# Substitutions in a minibinder against Bacillus licheniformis Hpr

The surface covered by this binder was a mostly helical stretch of the marR-type HTH domain of Hpr, a transcriptional regulator from Bacillus licheniformis. It mixed aromatic and aliphatic side chains with charged patches, and the 74-residue minibinder lay against it with two helices. All structures and binding outcomes here were computed, not measured.

Target sequence: ALLFSQRMAQLSKALWKSIEKDWQQWIKPYDLNINEHHILWIAYQLNGASISEIAKFGVMHVSTAFNFSKKLEERGYLEFSKKLNDKRNTYIQLTPKGEEVFLKILESYDPTRNAVLKGAQPLHQLYGKFPEIVEMMSIIRHIYG

Starting binder: SDKDDIKEILKFLLGYTFMAETMVLSAKVYIKRKDLGLSKKEKDKIIAILDKRQKKLFKDMKEIVKAKDEVDND

Here is the predicted structure of the unmutated complex.
């Protein structure tokens, strides 16, 4: 279990670097970094999101989520608002311009250069099948509670 | 450390799930916008399959976020 966890962590880091490189290359023509694209995606998926939600789903500090959201607002891609009855949380949603650019980025996605497929290849070759996300979560929870 | 190892695995799983859902969403946009010679009935069937897949991936993503919160608080 411990040796498996260490091997999985090492492989995960290598796979993520491959995914990150292909991801950045995909979105670079739109003058976006990965965090900015994450923010657009989360706001699209949730039909608007709090900065706290963005930080959790995007795996970034709340300050980072806020700062990149501010930059996206300056570009006209999203707008800040307050939800009724929740003045403590800052919420964002995509503008029509932001939604259009997000959909254009999705349309330009080339699955043959997919970092997910490239990143999963060593695991698939080594273990025969890449484990289902739920199975991996079960293993981790068994080890750590 | 073991805790650091698990955090790396969960970060990867979240990114992997995010990219998997991106592929599904990209396919939905492609099918809706491109002239592939598909009937409306064929498009609707494919979109329904992709919708089901997308919902499952988003559920998995929420589970990964929950697991990451548990490791961070442990």
């Amino acid at each position: 279990a411990l040796l498996f966890s260490q091997r999985m962590a090492q492989l995960s880091k290598a796979l993520w670097k491959s995914i990150e490189k292909d991801w950045q290359q995909w979105i670079k023509p739109y003058d976006l970094n990965i965090n900015e694209h994450h923010i657009l995606w989360i706001a699209y998926q949730l039909n608007g999101a709090s900065i706290s939600e963005i930080a959790k789903f995007g795996v970034m500090h709340v300050s980072t989520a806020f700062n990149f959201s501010k930059k996206l607002e300056e570009r006209g891609y999203l707008e800040f608002s307050k939800k009724l009855n929740d003045k403590r949380n800052t919420y964002i949603q995509l503008t029509p311009k932001g939604e259009e650019v997000f959909l254009k980025i999705l349309e330009s996605y080339d699955p043959t250069r997919n970092a997910v497929l490239k990143g999963a290849q060593p695991l698939h070759q080594l273990y025969g099948k890449f484990p289902e996300i739920v199975e991996m979560m079960s293993i981790i929870r068994h080890i750590y509670g | 450390s073991d805790k650091d190892d698990i955090k790396e695995i969960l970060k990867f799983l979240l990114g992997y799930t995010f990219m998997a859902e991106t592929m599904v969403l990209s396919a939905k946009v492609y099918i809706k916008r491109k002239d592939l010679g598909l009937s409306k009935k064929e498009k609707d069937k494919i979109i329904a399959i992709l919708d089901k897949r997308q919902k499952k991936l988003f559920k998995d993503m929420k589970e990964i976020v929950k697991a990451k919160d548990e490791v961070d608080n442990d």

Below, Hpr residues are marked as the target's, and all others belong to the binder. Each round modified the running best, initially the starting binder.

## Round 1: T22L and A67W

Under T22L and A67W, predicted affinity went down slightly. Leucine at 22, in helix 1, still touched target W26 but had no hydroxyl to hydrogen-bond with target W41. W67, in helix 2, gained packing against target M137 and R141. The lost bond may have outweighed that gain, though neither substitution was tested alone.

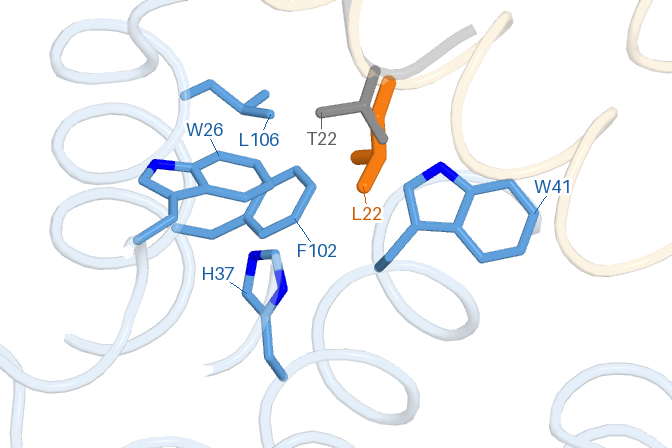
T22L beside target W26 and W41, with the old side chain gray, the new one orange and target residues blue. Only one of the repeated predictions is pictured each time, with dashes for its possible hydrogen bonds; the text counts only contacts that most of the models share.

## Round 2: D5Y, T22F and F58S

Modelled binding for the D5Y, T22F and F58S variant seemed far weaker than for the running best. Originally D5 met target A9, T22 bonded to target W41, and F58 lay against target Q45, L46 and F57. The variant could not be placed reliably, so crowding at 5 and 22 or lost packing at 58 remained guesses.

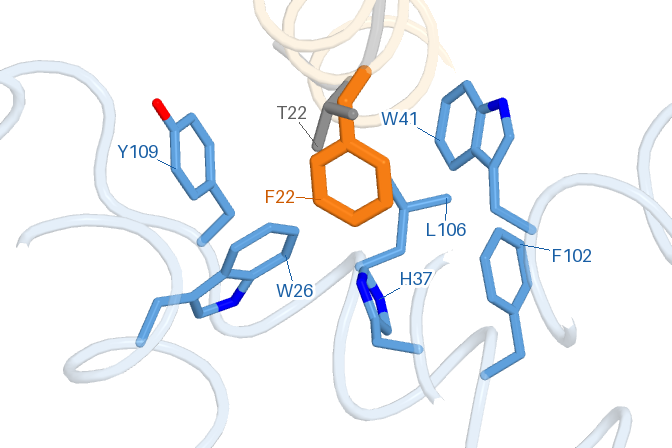
T22F among target W26, W41 and L106.

## Round 3: K3Y and F12R

K3Y with F12R was predicted to be strongly detrimental, and no dependable bound arrangement emerged. K3 had made no lasting contact, whereas F12 had nestled among target S12, L15, I19 and F130. Putting a charge into that largely nonpolar site was the more plausible culprit.

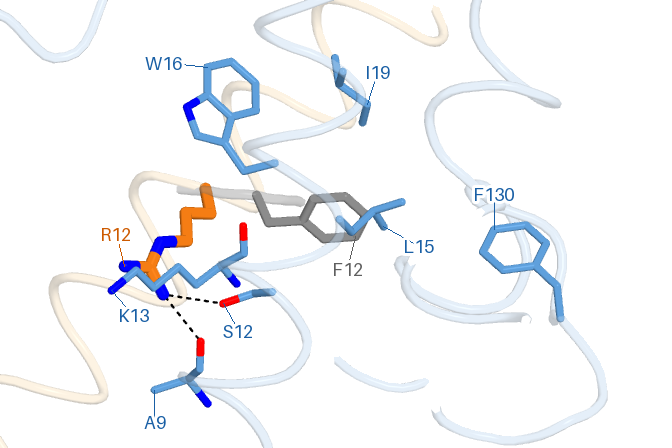
F12R near target S12, L15, I19 and F130.

## Round 4: D2K

Under D2K, computed affinity held steady. Near the start of helix 1, the lysine left target L2 to hydrogen-bond with the backbone of target I143 and Y144. F12 and Y16 lost some packing, perhaps cancelling the gain, and the substitution was not kept.

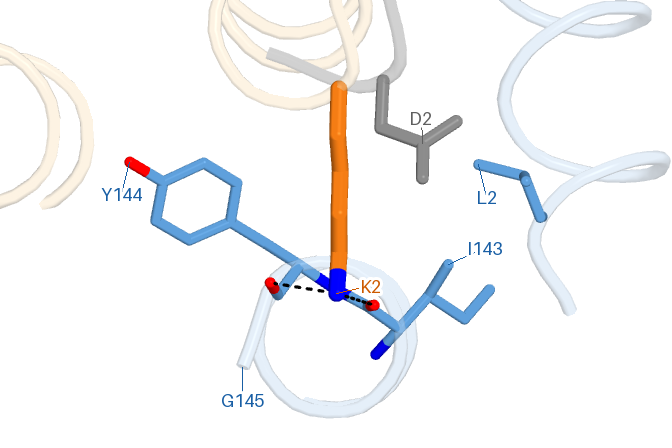
D2K with target L2, I143 and Y144.

## Round 5: T17A, E21N and Q54E

Predicted binding for the T17A, E21N and Q54E variant seemed level with the running best. The binder shifted, A17 gave up target I133, and E54 only grazed its former hydrogen-bond partner, target Q45. N21 preserved both the packing on target W41 and a bond to target Q45, which may have cushioned those losses. None was retained.

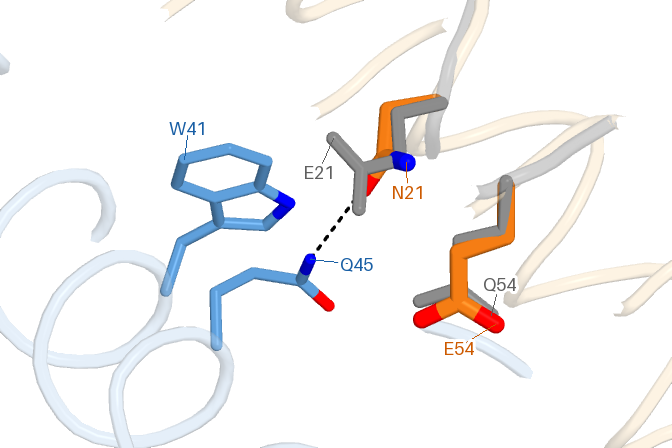
E21N and Q54E beside target W41 and Q45.

## Round 6: F18L

F18L was likely detrimental to binding, according to the prediction. In the middle of helix 1, leucine touched target W23, H38 and W41 just as phenylalanine had, so the partners alone did not explain the drop. A shorter, branched side chain may have fitted this aromatic pocket less well.

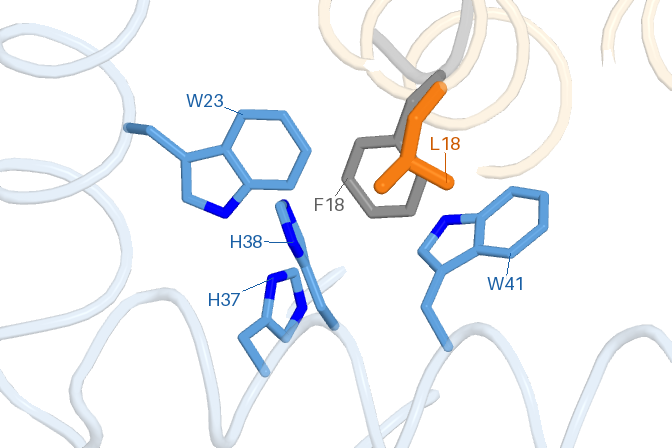
F18L among target W23, H38 and W41.

## Round 7: R33L, F58M and I64L

Under R33L, F58M and I64L, expected affinity fell. L33 could not form arginine's salt bridges to target E100 and E107, M58 merely brushed target W41, Q45 and L46, and L64 lost hold of target M137. The binder also moved, and any of these changes could have contributed.

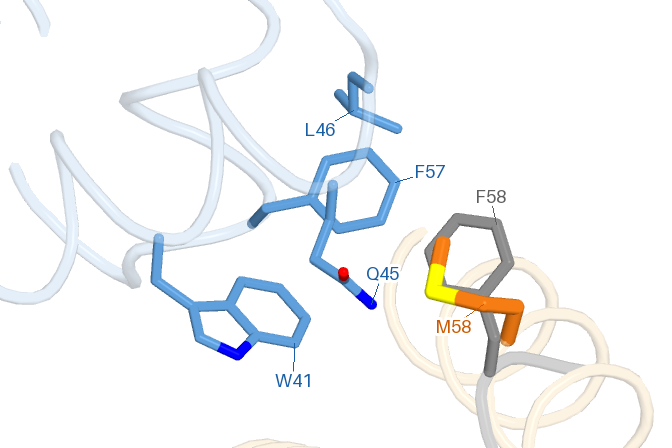
F58M near target W41, Q45, L46 and F57.

## Round 8: F58L

Computed binding strength for the F58L variant seemed lower than for the running best, still the starting binder. Phenylalanine had reached from helix 2 to target Q45, L46 and F57, while leucine found no stable partner. The ring's reach and broad face apparently mattered here.

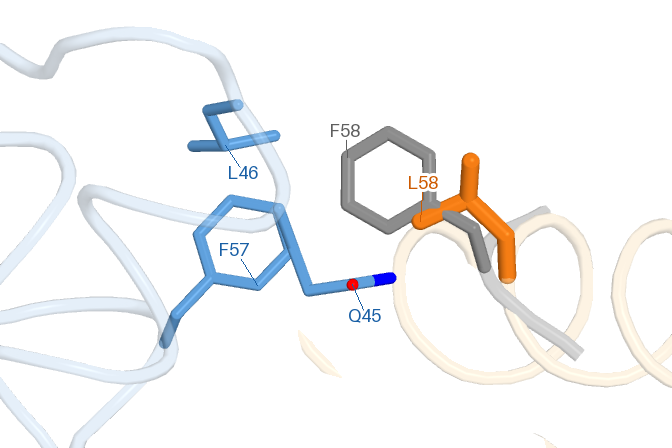
F58L facing target Q45, L46 and F57.

## Round 9: F18M and M23E

F18M with M23E was predicted to be highly beneficial, and the pair entered the running best. M18 kept target W23, H38 and W41 as partners, and its flexible, sulfur-containing chain may have settled better among their rings than phenylalanine or leucine. E23 stayed against target Y109 while trading target N114 for P111. These modest contact changes did not explain so large a gain or show which substitution supplied it.

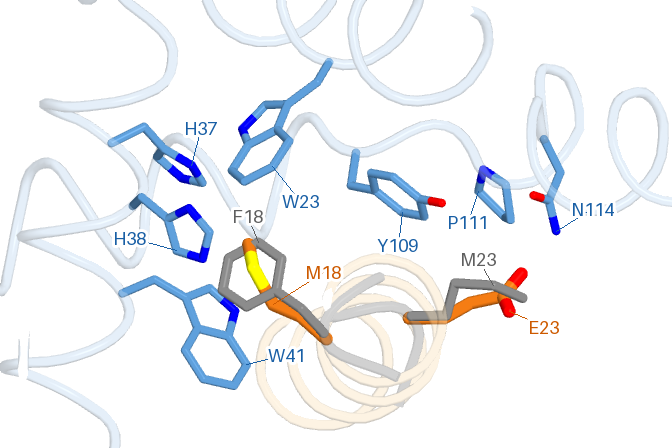
F18M and M23E with target W23, H38, W41, Y109 and P111.

## Round 10: E21Y, V65M and E70Y

Under E21Y, V65M and E70Y, modelled affinity dropped sharply. Y21 still engaged target W41 and Q45, M65 lay against target K56 and F57, and Y70 lost glutamate's faint contact with target R141 and Y144. However, the binder shifted, and I6, K11 and L14 lost packing. The added bulk may have displaced helix 1.

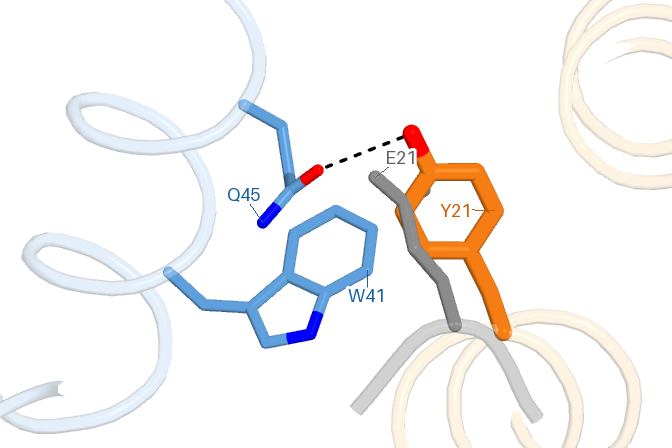
E21Y beside target W41 and Q45.

## Round 11: E21L

Predicted binding for the E21L variant seemed level with the running best, so E21 stayed. Leucine kept the packing on target W41 but dropped the hydrogen bond to target Q45, suggesting that this bond was dispensable.

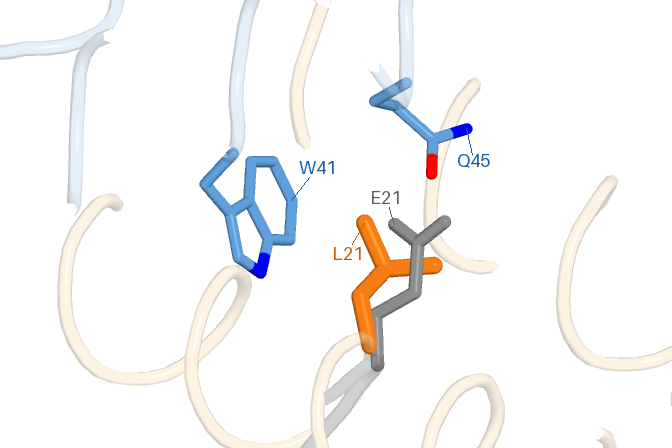
E21L next to target W41 and Q45.

## Round 12: I9W

I9W was computed to be detrimental to binding. Isoleucine had fitted against target M8, A9 and I140; tryptophan exchanged target A9 for S12 and M136, while D5, K11 and R33 lost contacts elsewhere. The large ring probably disturbed how helix 1 was seated.

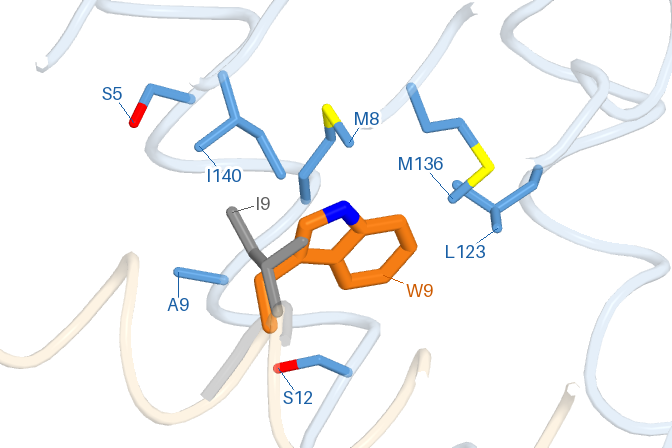
I9W among target M8, A9, S12, M136 and I140.

## Round 13: T17S, R33K and D60L

Under T17S, R33K and D60L, predicted affinity probably went down. S17 hardly reached threonine's partner, target I133, and K33 kept the salt bridge to target E107 but lost target E100 and L103. L60 extended its packing from target I133 to V134, perhaps too little to compensate, as F58 and E63 also lost contacts.

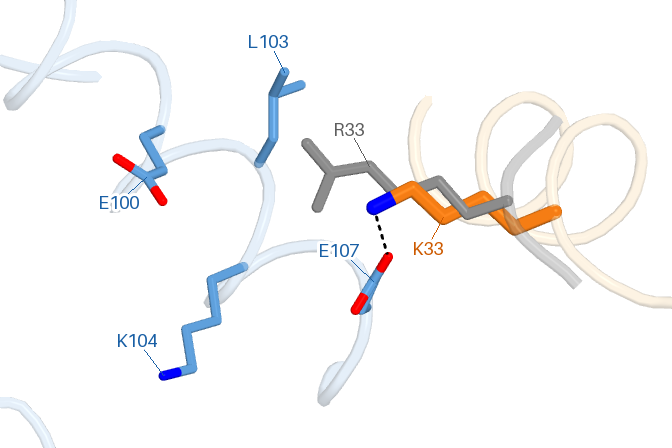
R33K near target E100, L103 and E107.

## Round 14: D2L, A20Q and A67M

Modelled binding for the D2L, A20Q and A67M variant seemed slightly stronger than for the running best, and all three were carried forward. The old residues had made little or no contact. Now L2 rested on target I143 and Y144, M67 spanned target M137, I140 and R141, and Q20 skimmed target I133. Extra nonpolar packing was a plausible reason, though no substitution was isolated.

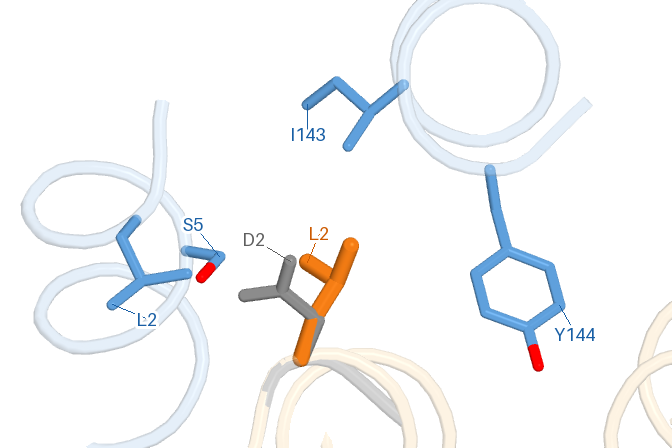
D2L with target L2, I143 and Y144.

## Round 15: D5R, I64F and M67W

Together, D5R, I64F and M67W were predicted to be severely detrimental, leaving no trustworthy model of the complex. D5 had hydrogen-bonded to target S5, while I64 and M67 had shared target M137. All three replacements were larger, so crowding was possible, as was a penalty for reversing the charge at 5.

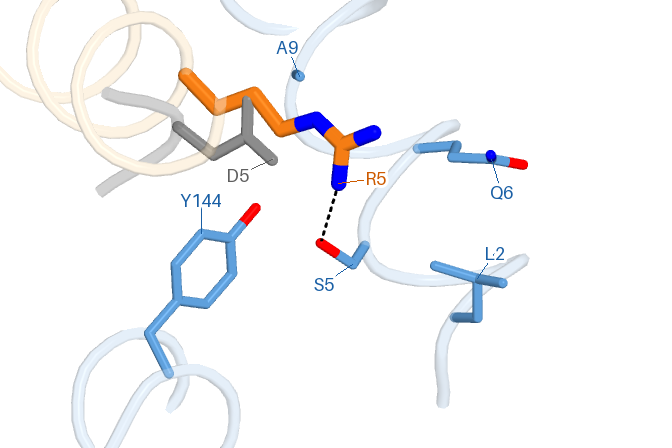
D5R near target S5, Q6 and A9.

## Round 16: K34H

Under K34H, computed affinity rose slightly, and histidine joined the running best. In the loop after helix 1, lysine had lacked a consistent partner. Histidine both hydrogen-bonded to and leaned on target E107, perhaps because its compact ring held a donor in place more readily than a long, mobile chain.

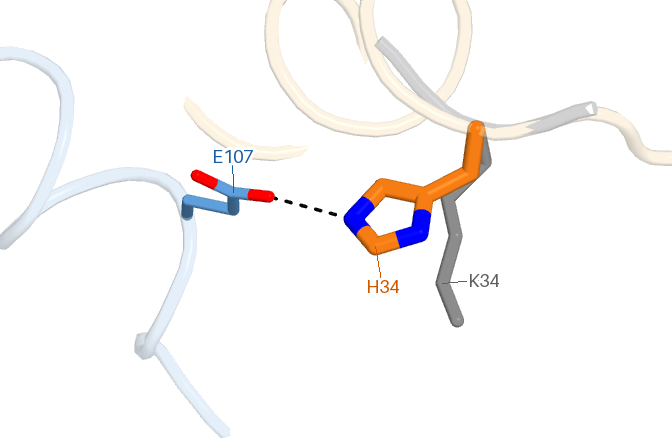
K34H beside target E107.

## Round 17: E23L

Expected binding strength for the E23L variant seemed level with the running best, and E23 remained. By this stage glutamate hydrogen-bonded to target Y109 and N114; leucine kept only the packing on target Y109. Neither the charge nor those bonds appeared essential.

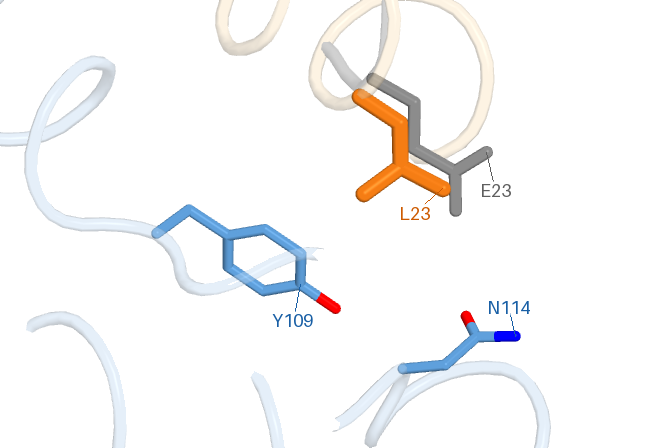
E23L with target Y109 and N114.

## Round 18: L2I and L57A

L2I with L57A was predicted to be neutral for binding, and neither was adopted. I2 moved from target I143 and Y144 to target L2, while position 57 swapped a marginal contact with target I133 for one with target P131. Packing gains and losses along helix 1 may have balanced out.

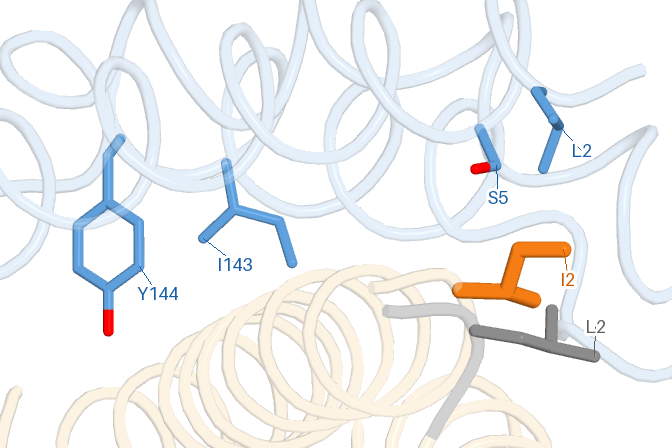
L2I near target L2, I143 and Y144.

## The final design

The best design overall came from round 16 and carried D2L, F18M, A20Q, M23E, K34H and A67M. Its interface was modelled with confidence, and its predicted binding was far better than the starting binder's.

Final sequence: SLKDDIKEILKFLLGYTMMQETEVLSAKVYIKRHDLGLSKKEKDKIIAILDKRQKKLFKDMKEIVKMKDEVDND

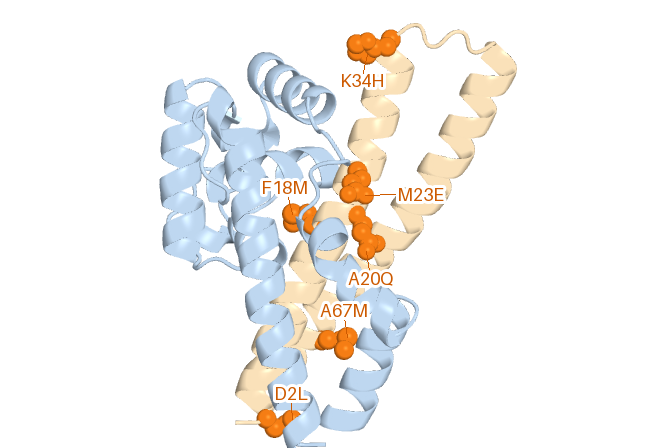
The whole final complex, with the target pale blue, the binder pale orange and side chains that differ from the start as orange spheres.

## What this target wants from a binder

The predictions favored a nonpolar face on helix 1 with carefully sized side chains: isoleucine at 9 against target M8 and I140, phenylalanine at 12 by target L15 and F130, and methionine at 18 among target W23, H38 and W41. That methionine arrived with E23 in the largest gain, although leucine later served equally at 23. Position 21 likewise accepted glutamate or leucine, and position 2 was tolerant.

On helix 2, they favored phenylalanine at 58 against target L46 and F57, with I64 and M67 covering target M137. Among polar contacts, the best design used T22 to bond with target W41, R33 to bridge target E100 and E107, and H34 for a small extra gain at target E107.

The clearest things to avoid were leucine at 18 or 58 and tryptophan at 9, each of which lowered predicted binding alone. Combined substitutions also cautioned, less directly, against a charge at 12, bulky residues at 5, 22 or 64, and tyrosine at 21.